Side-chain replacements in a minibinder directed at a bacterial cupin

The surface covered by this binder lay mostly on the loops of a cupin from the Terrabacteria group, with a short stretch of strand and a little helix beside them. It offered proline and histidine rings for packing, along with threonine hydroxyls and exposed backbone for hydrogen bonding. The binder was a 76-residue miniprotein that laid two helices across this surface.

The target sequence was: MPIYDQESLEPKEIHPGVKVRIMHGENIMMMLVDISPGATVPTHTHENEQAGRVLSGSFKLVIDGKEHDLKEGDHYMIPSNVPHSAHGTSSNSLALDIFSPPREDYKKL

The starting binder sequence was: SEEQEEKLQKLYQMMEFAELQFKSSYKQLKKALKKSKSKKKQKYYRRMIREIIREFRQSMRALAMMIILVELGLYN

The two are predicted to dock like this:
Amino acid sequence: MPIYDQESLEPKEIHPGVKVRIMHGENIMMMLVDISPGATVPTHTHENEQAGRVLSGSFKLVIDGKEHDLKEGDHYMIPSNVPHSAHGTSSNSLALDIFSPPREDYKKL
Amino acid sequence: SEEQEEKLQKLYQMMEFAELQFKSSYKQLKKALKKSKSKKKQKYYRRMIREIIREFRQSMRALAMMIILVELGLYN
């Protein structure tokens, strides 16, 4: 459980074209998010603070109504309760997201 | 078929997640709107509520169509 390899994590599709791999401890959750071309993570809020980094590709991140075009190497911070959405581009993208505390809804996946 | 059943289960799981996320976000945005004293923030929160309702309806329609296609033996 302290070490996760790619073969031990089964991706779960939470929206069409959006797949996640969840890893968490008591106070921190990490999530790998795959976004297919044109796929969307709908607008939502949560009390968890969220940080992230684009590992490959690109996507549009809308935070607090403001659009941000993100590419590989970009980092972001989404404060508690701030509405946000993510929108795929013409290529696949991969991001690492971090939540504190862990998202309880994702634990039920 | 077994393949069809697996696809249907995944689609129903996506519908369940979408509903949970929508309900949670809707509740939080209504709470934020009720507590807001700024007309600018109130307008923003009302817009966000409209947006999540529209997105939820769109998601449910898309998932429902995918379910129908799987039941008919067509690929999505």

All structures here were modelled, and every effect on binding came from a computed interface score rather than an experiment.

In the starting model, Met14 and Phe17 of the binder's first helix covered the target segment from Glu13 to Pro16, while Gln21, Ser25, Gln28 and Leu29 ran past target His44 and Thr45. On the second helix, Tyr44 met target Asp64, Met48 met Pro83, Ile52 and Glu55 met Thr43, and Leu63 and Met66 met Pro16. Each mutant was made from, and compared with, the best design so far, called the template. All replacements were in the binder.

The replacement E55S made predicted binding much weaker. In the template, Glu55 rested against target Pro42 and Thr43 and hydrogen bonded to both the backbone and the side chain of Thr43. The serine mutant could not be placed reliably on the target. Serine can form hydrogen bonds, but it was probably too short to reach this loop from the second helix.

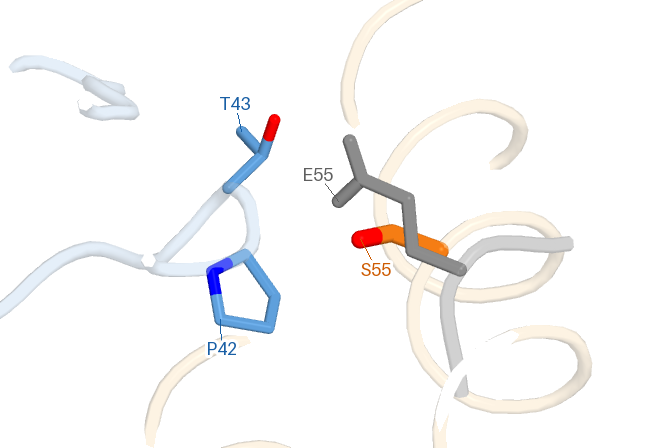
E55S is shown beside target Pro42 and Thr43, with the old side chain in gray, the new one in orange and target residues in blue. Each close-up shows one of several predicted models, with close polar atoms joined by dashes; some don't hold up in repeat predictions, and the text doesn't count them.

S25R was computed to be highly unfavorable. Ser25, on the first helix, had lain against target His44 and formed a hydrogen bond to the backbone of Thr45. No dependable binding geometry emerged with arginine. A serine that reaches a partner's backbone implies a close approach, which may have left little room for a long, charged side chain.

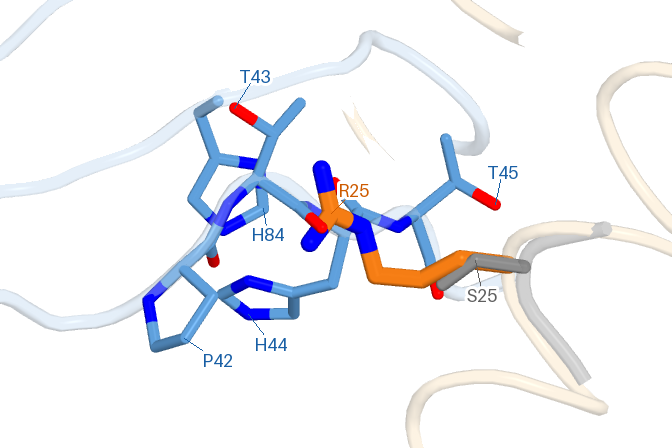
S25R is laid onto the template's pose, near target Pro42, Thr43, His44, Thr45 and His84.

The double mutant F17D with E51K was far inferior by the score. Phe17 had packed against target Ile14, His15 and Tyr106, whereas Glu51, on the second helix, only grazed Thr43. The mutant's position on the target was uncertain. Putting a small carboxylate among aliphatic and aromatic neighbors seemed the likelier cause, although the charge reversal at position 51 was not tested separately.

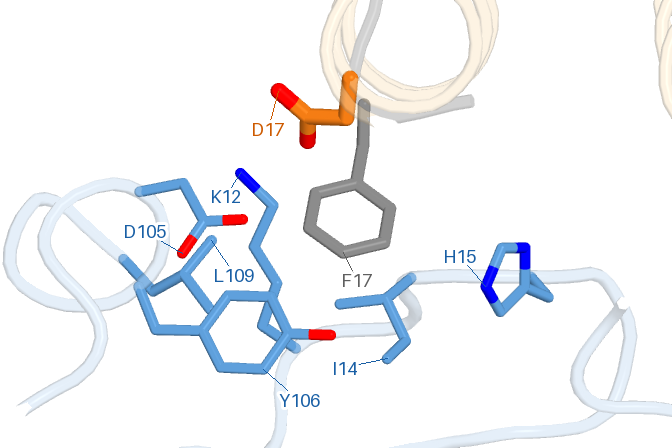
F17D is shown with target Lys12, Ile14, His15, Asp105, Tyr106 and Leu109.

With S25H, predicted affinity decreased sharply. The model gave no trustworthy complex in which to look for the serine's former contacts with target His44 and Thr45. Histidine is shorter than arginine, usually neutral and able to hydrogen bond, so the shared outcome suggested that bulk, more than charge, was the difficulty at position 25.

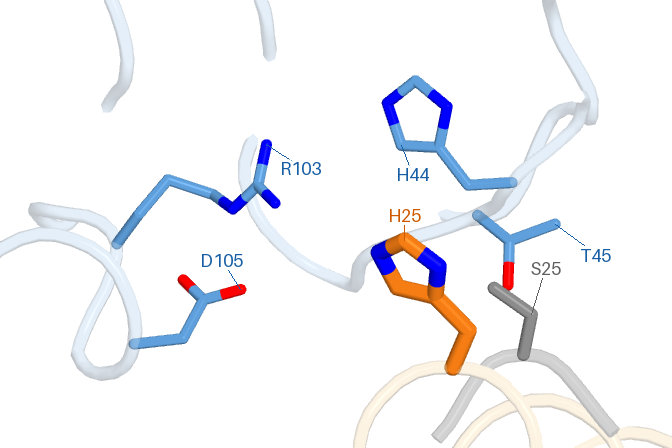
S25H is shown among target His44, Thr45, Arg103 and Asp105.

Together, S25Y and L29Y were predicted to diminish binding greatly. Ser25 and Leu29 lay one helical turn apart, and both had contacted target Thr45. With tyrosines in their places, the binder had no well-defined docking position. The rings may have crowded the target loop, but their separate effects could not be distinguished.

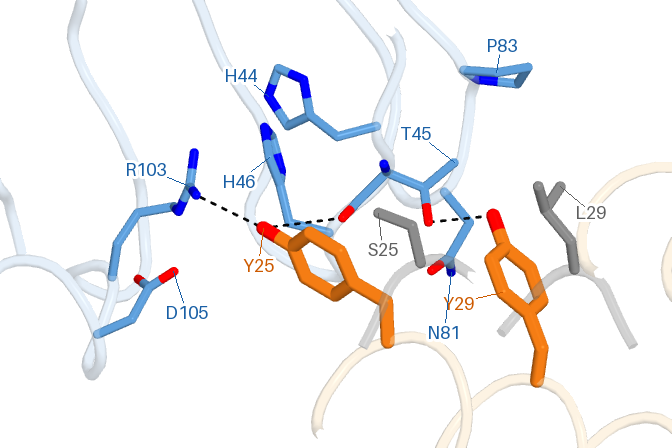
S25Y and L29Y are shown with nearby target residues, including His44, Thr45, His46 and Asn81.

Pairing S25Y with S59I also gave much weaker predicted binding. Ser59, on the second helix, had only brushed target Pro42, while Ser25 had supplied the hydrogen bond to the Thr45 backbone. Again the complex was poorly determined. The result agreed with the other enlargements of Ser25 and therefore said little about isoleucine at position 59.

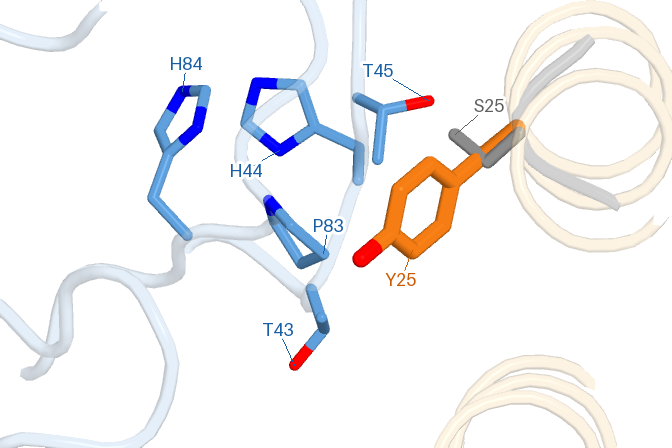
S25Y is superimposed on the template's pose, beside target Thr43, His44, Thr45, Pro83 and His84.

The combination of K23R and A62K increased predicted affinity. Position 23, on the first helix, made no persistent target contact as either lysine or arginine. Ala62, on the second helix, had made none either, but Lys62 reached target Pro16. The methylene groups of lysine can pack against a proline ring while its charged tip stays in water. This was a plausible source of the gain, although neither replacement was tested alone. Both were carried into the new template.

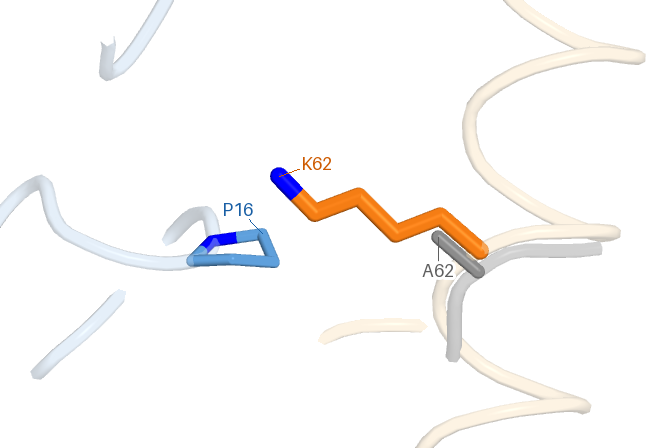
A62K is shown next to target Pro16.

S59L was superior by the score. The glancing contact of Ser59 with target Pro42 gave way to packing of Leu59 against Pro16, where it joined binder Lys62, Leu63 and Met66. As a single replacement, it could be credited with the gain, probably because a larger nonpolar side chain covered the proline ring more completely. This mutant became the template.

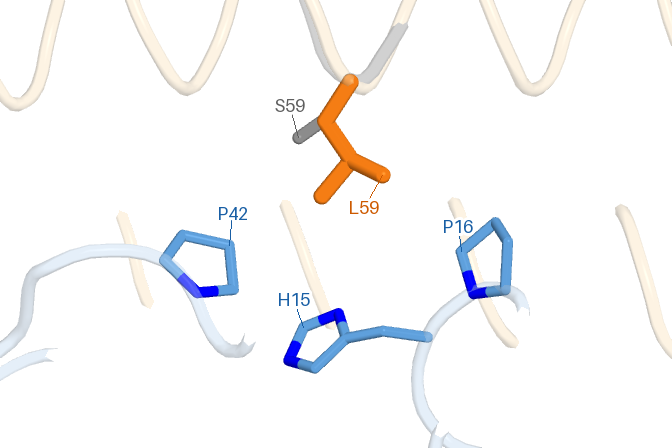
S59L is shown with target His15, Pro16 and Pro42.

Predicted binding was far weaker after the replacement M48K. Lys48 still packed against target Pro83, as the methionine had, but packing was lost elsewhere: between binder Gln28 and target Asn81, binder Tyr44 and target Asp64, and binder Glu55 and target Pro42. Accommodating a charge at this second-helix position may have shifted the binder slightly. A replacement could thus preserve its own contact while disturbing others, and Met48 was retained.

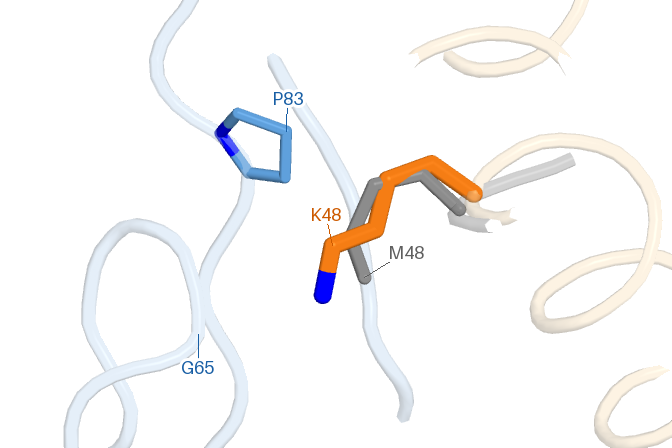
M48K is shown beside target Gly65 and Pro83.

The mutant carrying M14R and F17Q was computed to be strongly unfavorable. In the template, Met14 lay along target Glu13, Ile14, His15 and Pro16, and Phe17 touched Ile14, His15, Asp105 and Tyr106. No convincing bound arrangement was found for the mutant. Both replacements put polar groups, which are costly to remove from water, into what appeared to be a hydrophobic anchor on the first helix.

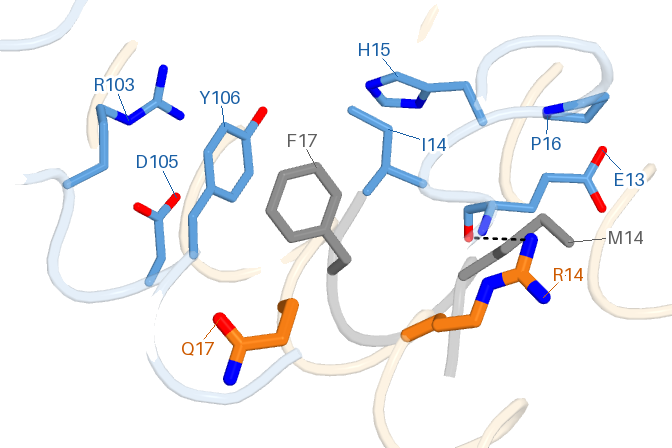
M14R and F17Q are shown with target Glu13 through Pro16, Arg103, Asp105 and Tyr106.

E55L combined with M66Y caused a large decrease in predicted affinity. The binder's placement became unreliable, so only the old contacts offered guidance. Leucine could not reproduce the hydrogen bonds from Glu55 to target Thr43, and tyrosine might have fitted against target Pro16 less readily than the flexible Met66. Either change could have contributed.

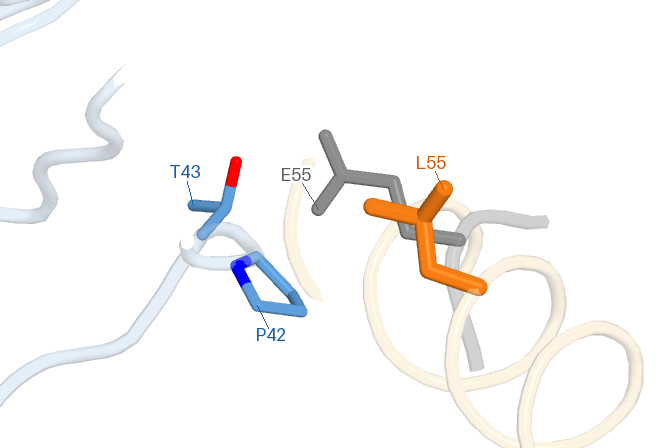
E55L is shown near target Pro42 and Thr43.

On its own, E55F was far inferior to the template by the score. Phenylalanine offered ample surface for packing on target Pro42 and Thr43, yet the model settled on no credible complex. Small polar, aliphatic and aromatic side chains had now all accompanied large losses at position 55, suggesting that the loop needed a hydrogen-bonding group with the reach of glutamate.

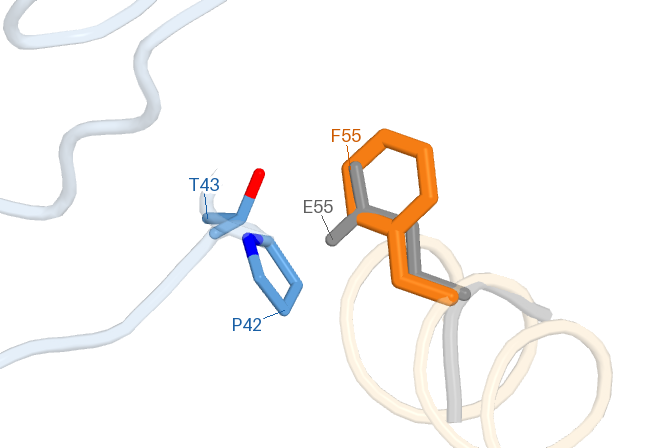
E55F is shown with target Pro42 and Thr43.

K31R left predicted binding essentially unchanged. Neither side chain at this first-helix position engaged the target consistently, and the positive charge was conserved, so the interface had little reason to respond. The template kept Lys31.

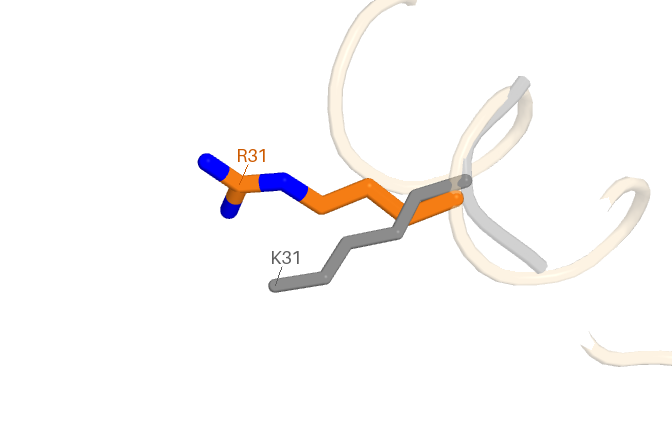
K31R is shown with no target residue near enough to be drawn.

The pair M14H and K62I was predicted to diminish binding severely. Met14 had spanned target Glu13 to Pro16, and Lys62 had met Pro16 from the other helix. The mutant could not be docked with any certainty. Both replacements exchanged a long, flexible side chain for a stiffer one, which may have followed this surface less well, but the loss could not be assigned to either alone.

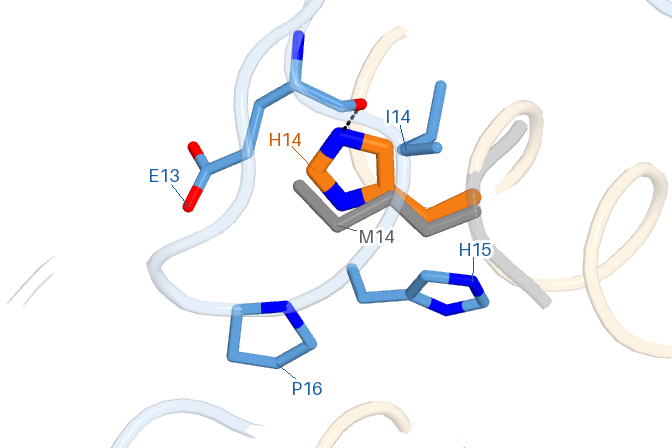
M14H is shown against target Glu13, Ile14, His15 and Pro16.

By the score, N76S was about equal to the template. This residue lay in a loop at the binder's C terminus and had no lasting contact with the target as asparagine or serine. The replacement was not carried forward.

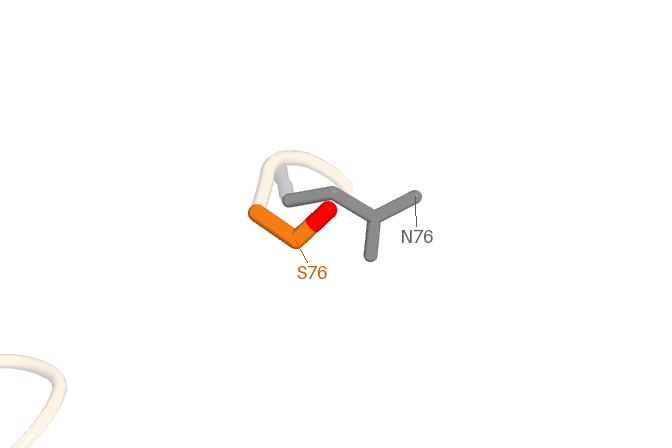
N76S is shown without target residues, none being close enough to draw.

L20G together with E51T was predicted to boost binding. Position 20, on the first helix, made no regular target contact before or after. Glu51 had none in this template, and Thr51 only skimmed target Thr43. These contacts did not explain the gain, and since glycine usually destabilizes a helix, the result offered no general argument for introducing it. Both replacements entered the template.

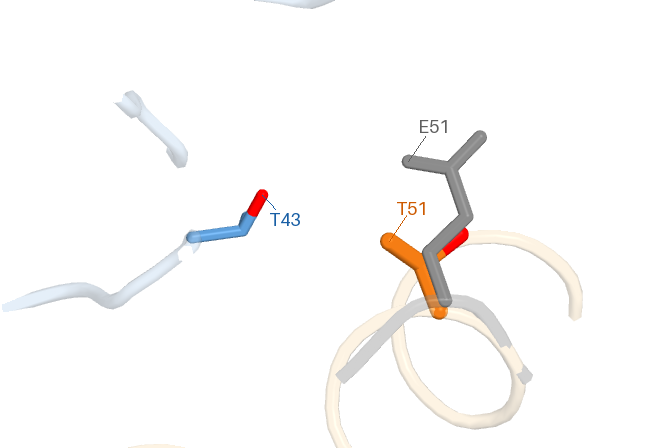
E51T is shown beside target Thr43.

Predicted affinity decreased steeply with M14T and A18H, both on the first helix. Where Met14 had packed along target Glu13 to Pro16, Thr14 made only light contact with Glu13, Ile14 and His15. His18, replacing an alanine with no steady partner, hydrogen bonded to the backbone of target Ile14 and packed against His15 and Pro42. Other contacts rearranged as well. Binder Phe17 left target Ile14 and His15 and gained Leu109, binder Leu59 moved from Pro16 to His15, and binder Gln21 formed a hydrogen bond to Arg103. The new interactions apparently did not compensate for the original packing, although the two replacements were not examined separately.

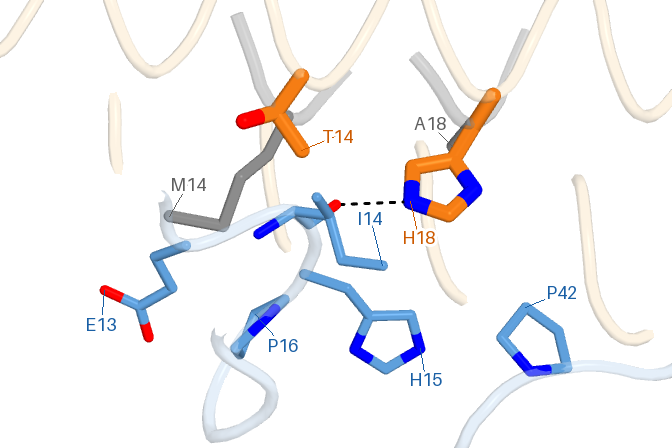
M14T and A18H are shown with target Glu13 through Pro16 and Pro42.

The mutant with M14A and Q21H was computed to be very unfavorable. Alanine removed most of the side chain that had covered target Glu13 to Pro16, and histidine put a rigid ring where Gln21 had rested on target His44. The binding mode was left unresolved. Every mutant lacking Met14 had suffered a large loss, which suggested an important role for it, but each had also carried a second replacement.

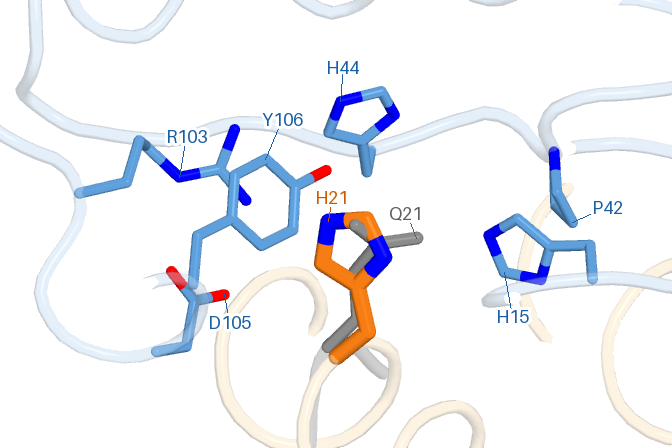
Q21H is shown amid target His15, Pro42, His44, Arg103, Asp105 and Tyr106.

The best design overall carried L20G, K23R, E51T, S59L and A62K. It was far superior to the starting design by the score, and its interface was predicted with confidence.

Its sequence was: SEEQEEKLQKLYQMMEFAEGQFRSSYKQLKKALKKSKSKKKQKYYRRMIRTIIREFRQLMRKLAMMIILVELGLYN

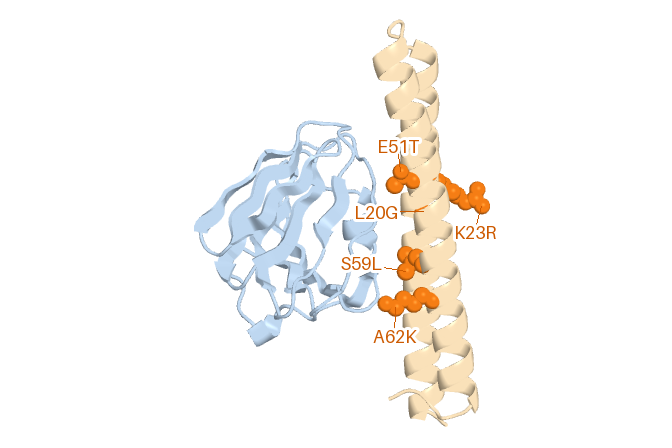
The whole final complex is shown with the target in pale blue, the binder in pale orange and the side chains that differ from the start as orange spheres.

Taken together, the predictions favored a binder that matched the target loop from Pro42 to Thr45 with polar side chains of suitable length. Binder Glu55 hydrogen bonded to Thr43, the small Ser25 to the Thr45 backbone, and Gln28 to Thr45, while Gln21, Leu29 and Ile52 packed along the same loop. Nearby, binder Tyr44 hydrogen bonded to target Asp64, and the uncharged Met48 covered Pro83. Over target Glu13 to Pro16, the predictions favored broad nonpolar contact: a flexible methionine at binder position 14, an aromatic ring at 17 that also reached target Tyr106, and the hydrocarbon portions of Leu59, Lys62, Leu63 and Met66 gathered around Pro16.

Single replacements supported leucine over serine at position 59, and argued against bulk at 25, lysine at 48 and loss of the glutamate at 55. Paired replacements argued, less directly, against shorter or more polar side chains at 14 and 17. The favored design thus preserved the hydrogen bonds to target Thr43 and Thr45 while adding packing around Pro16.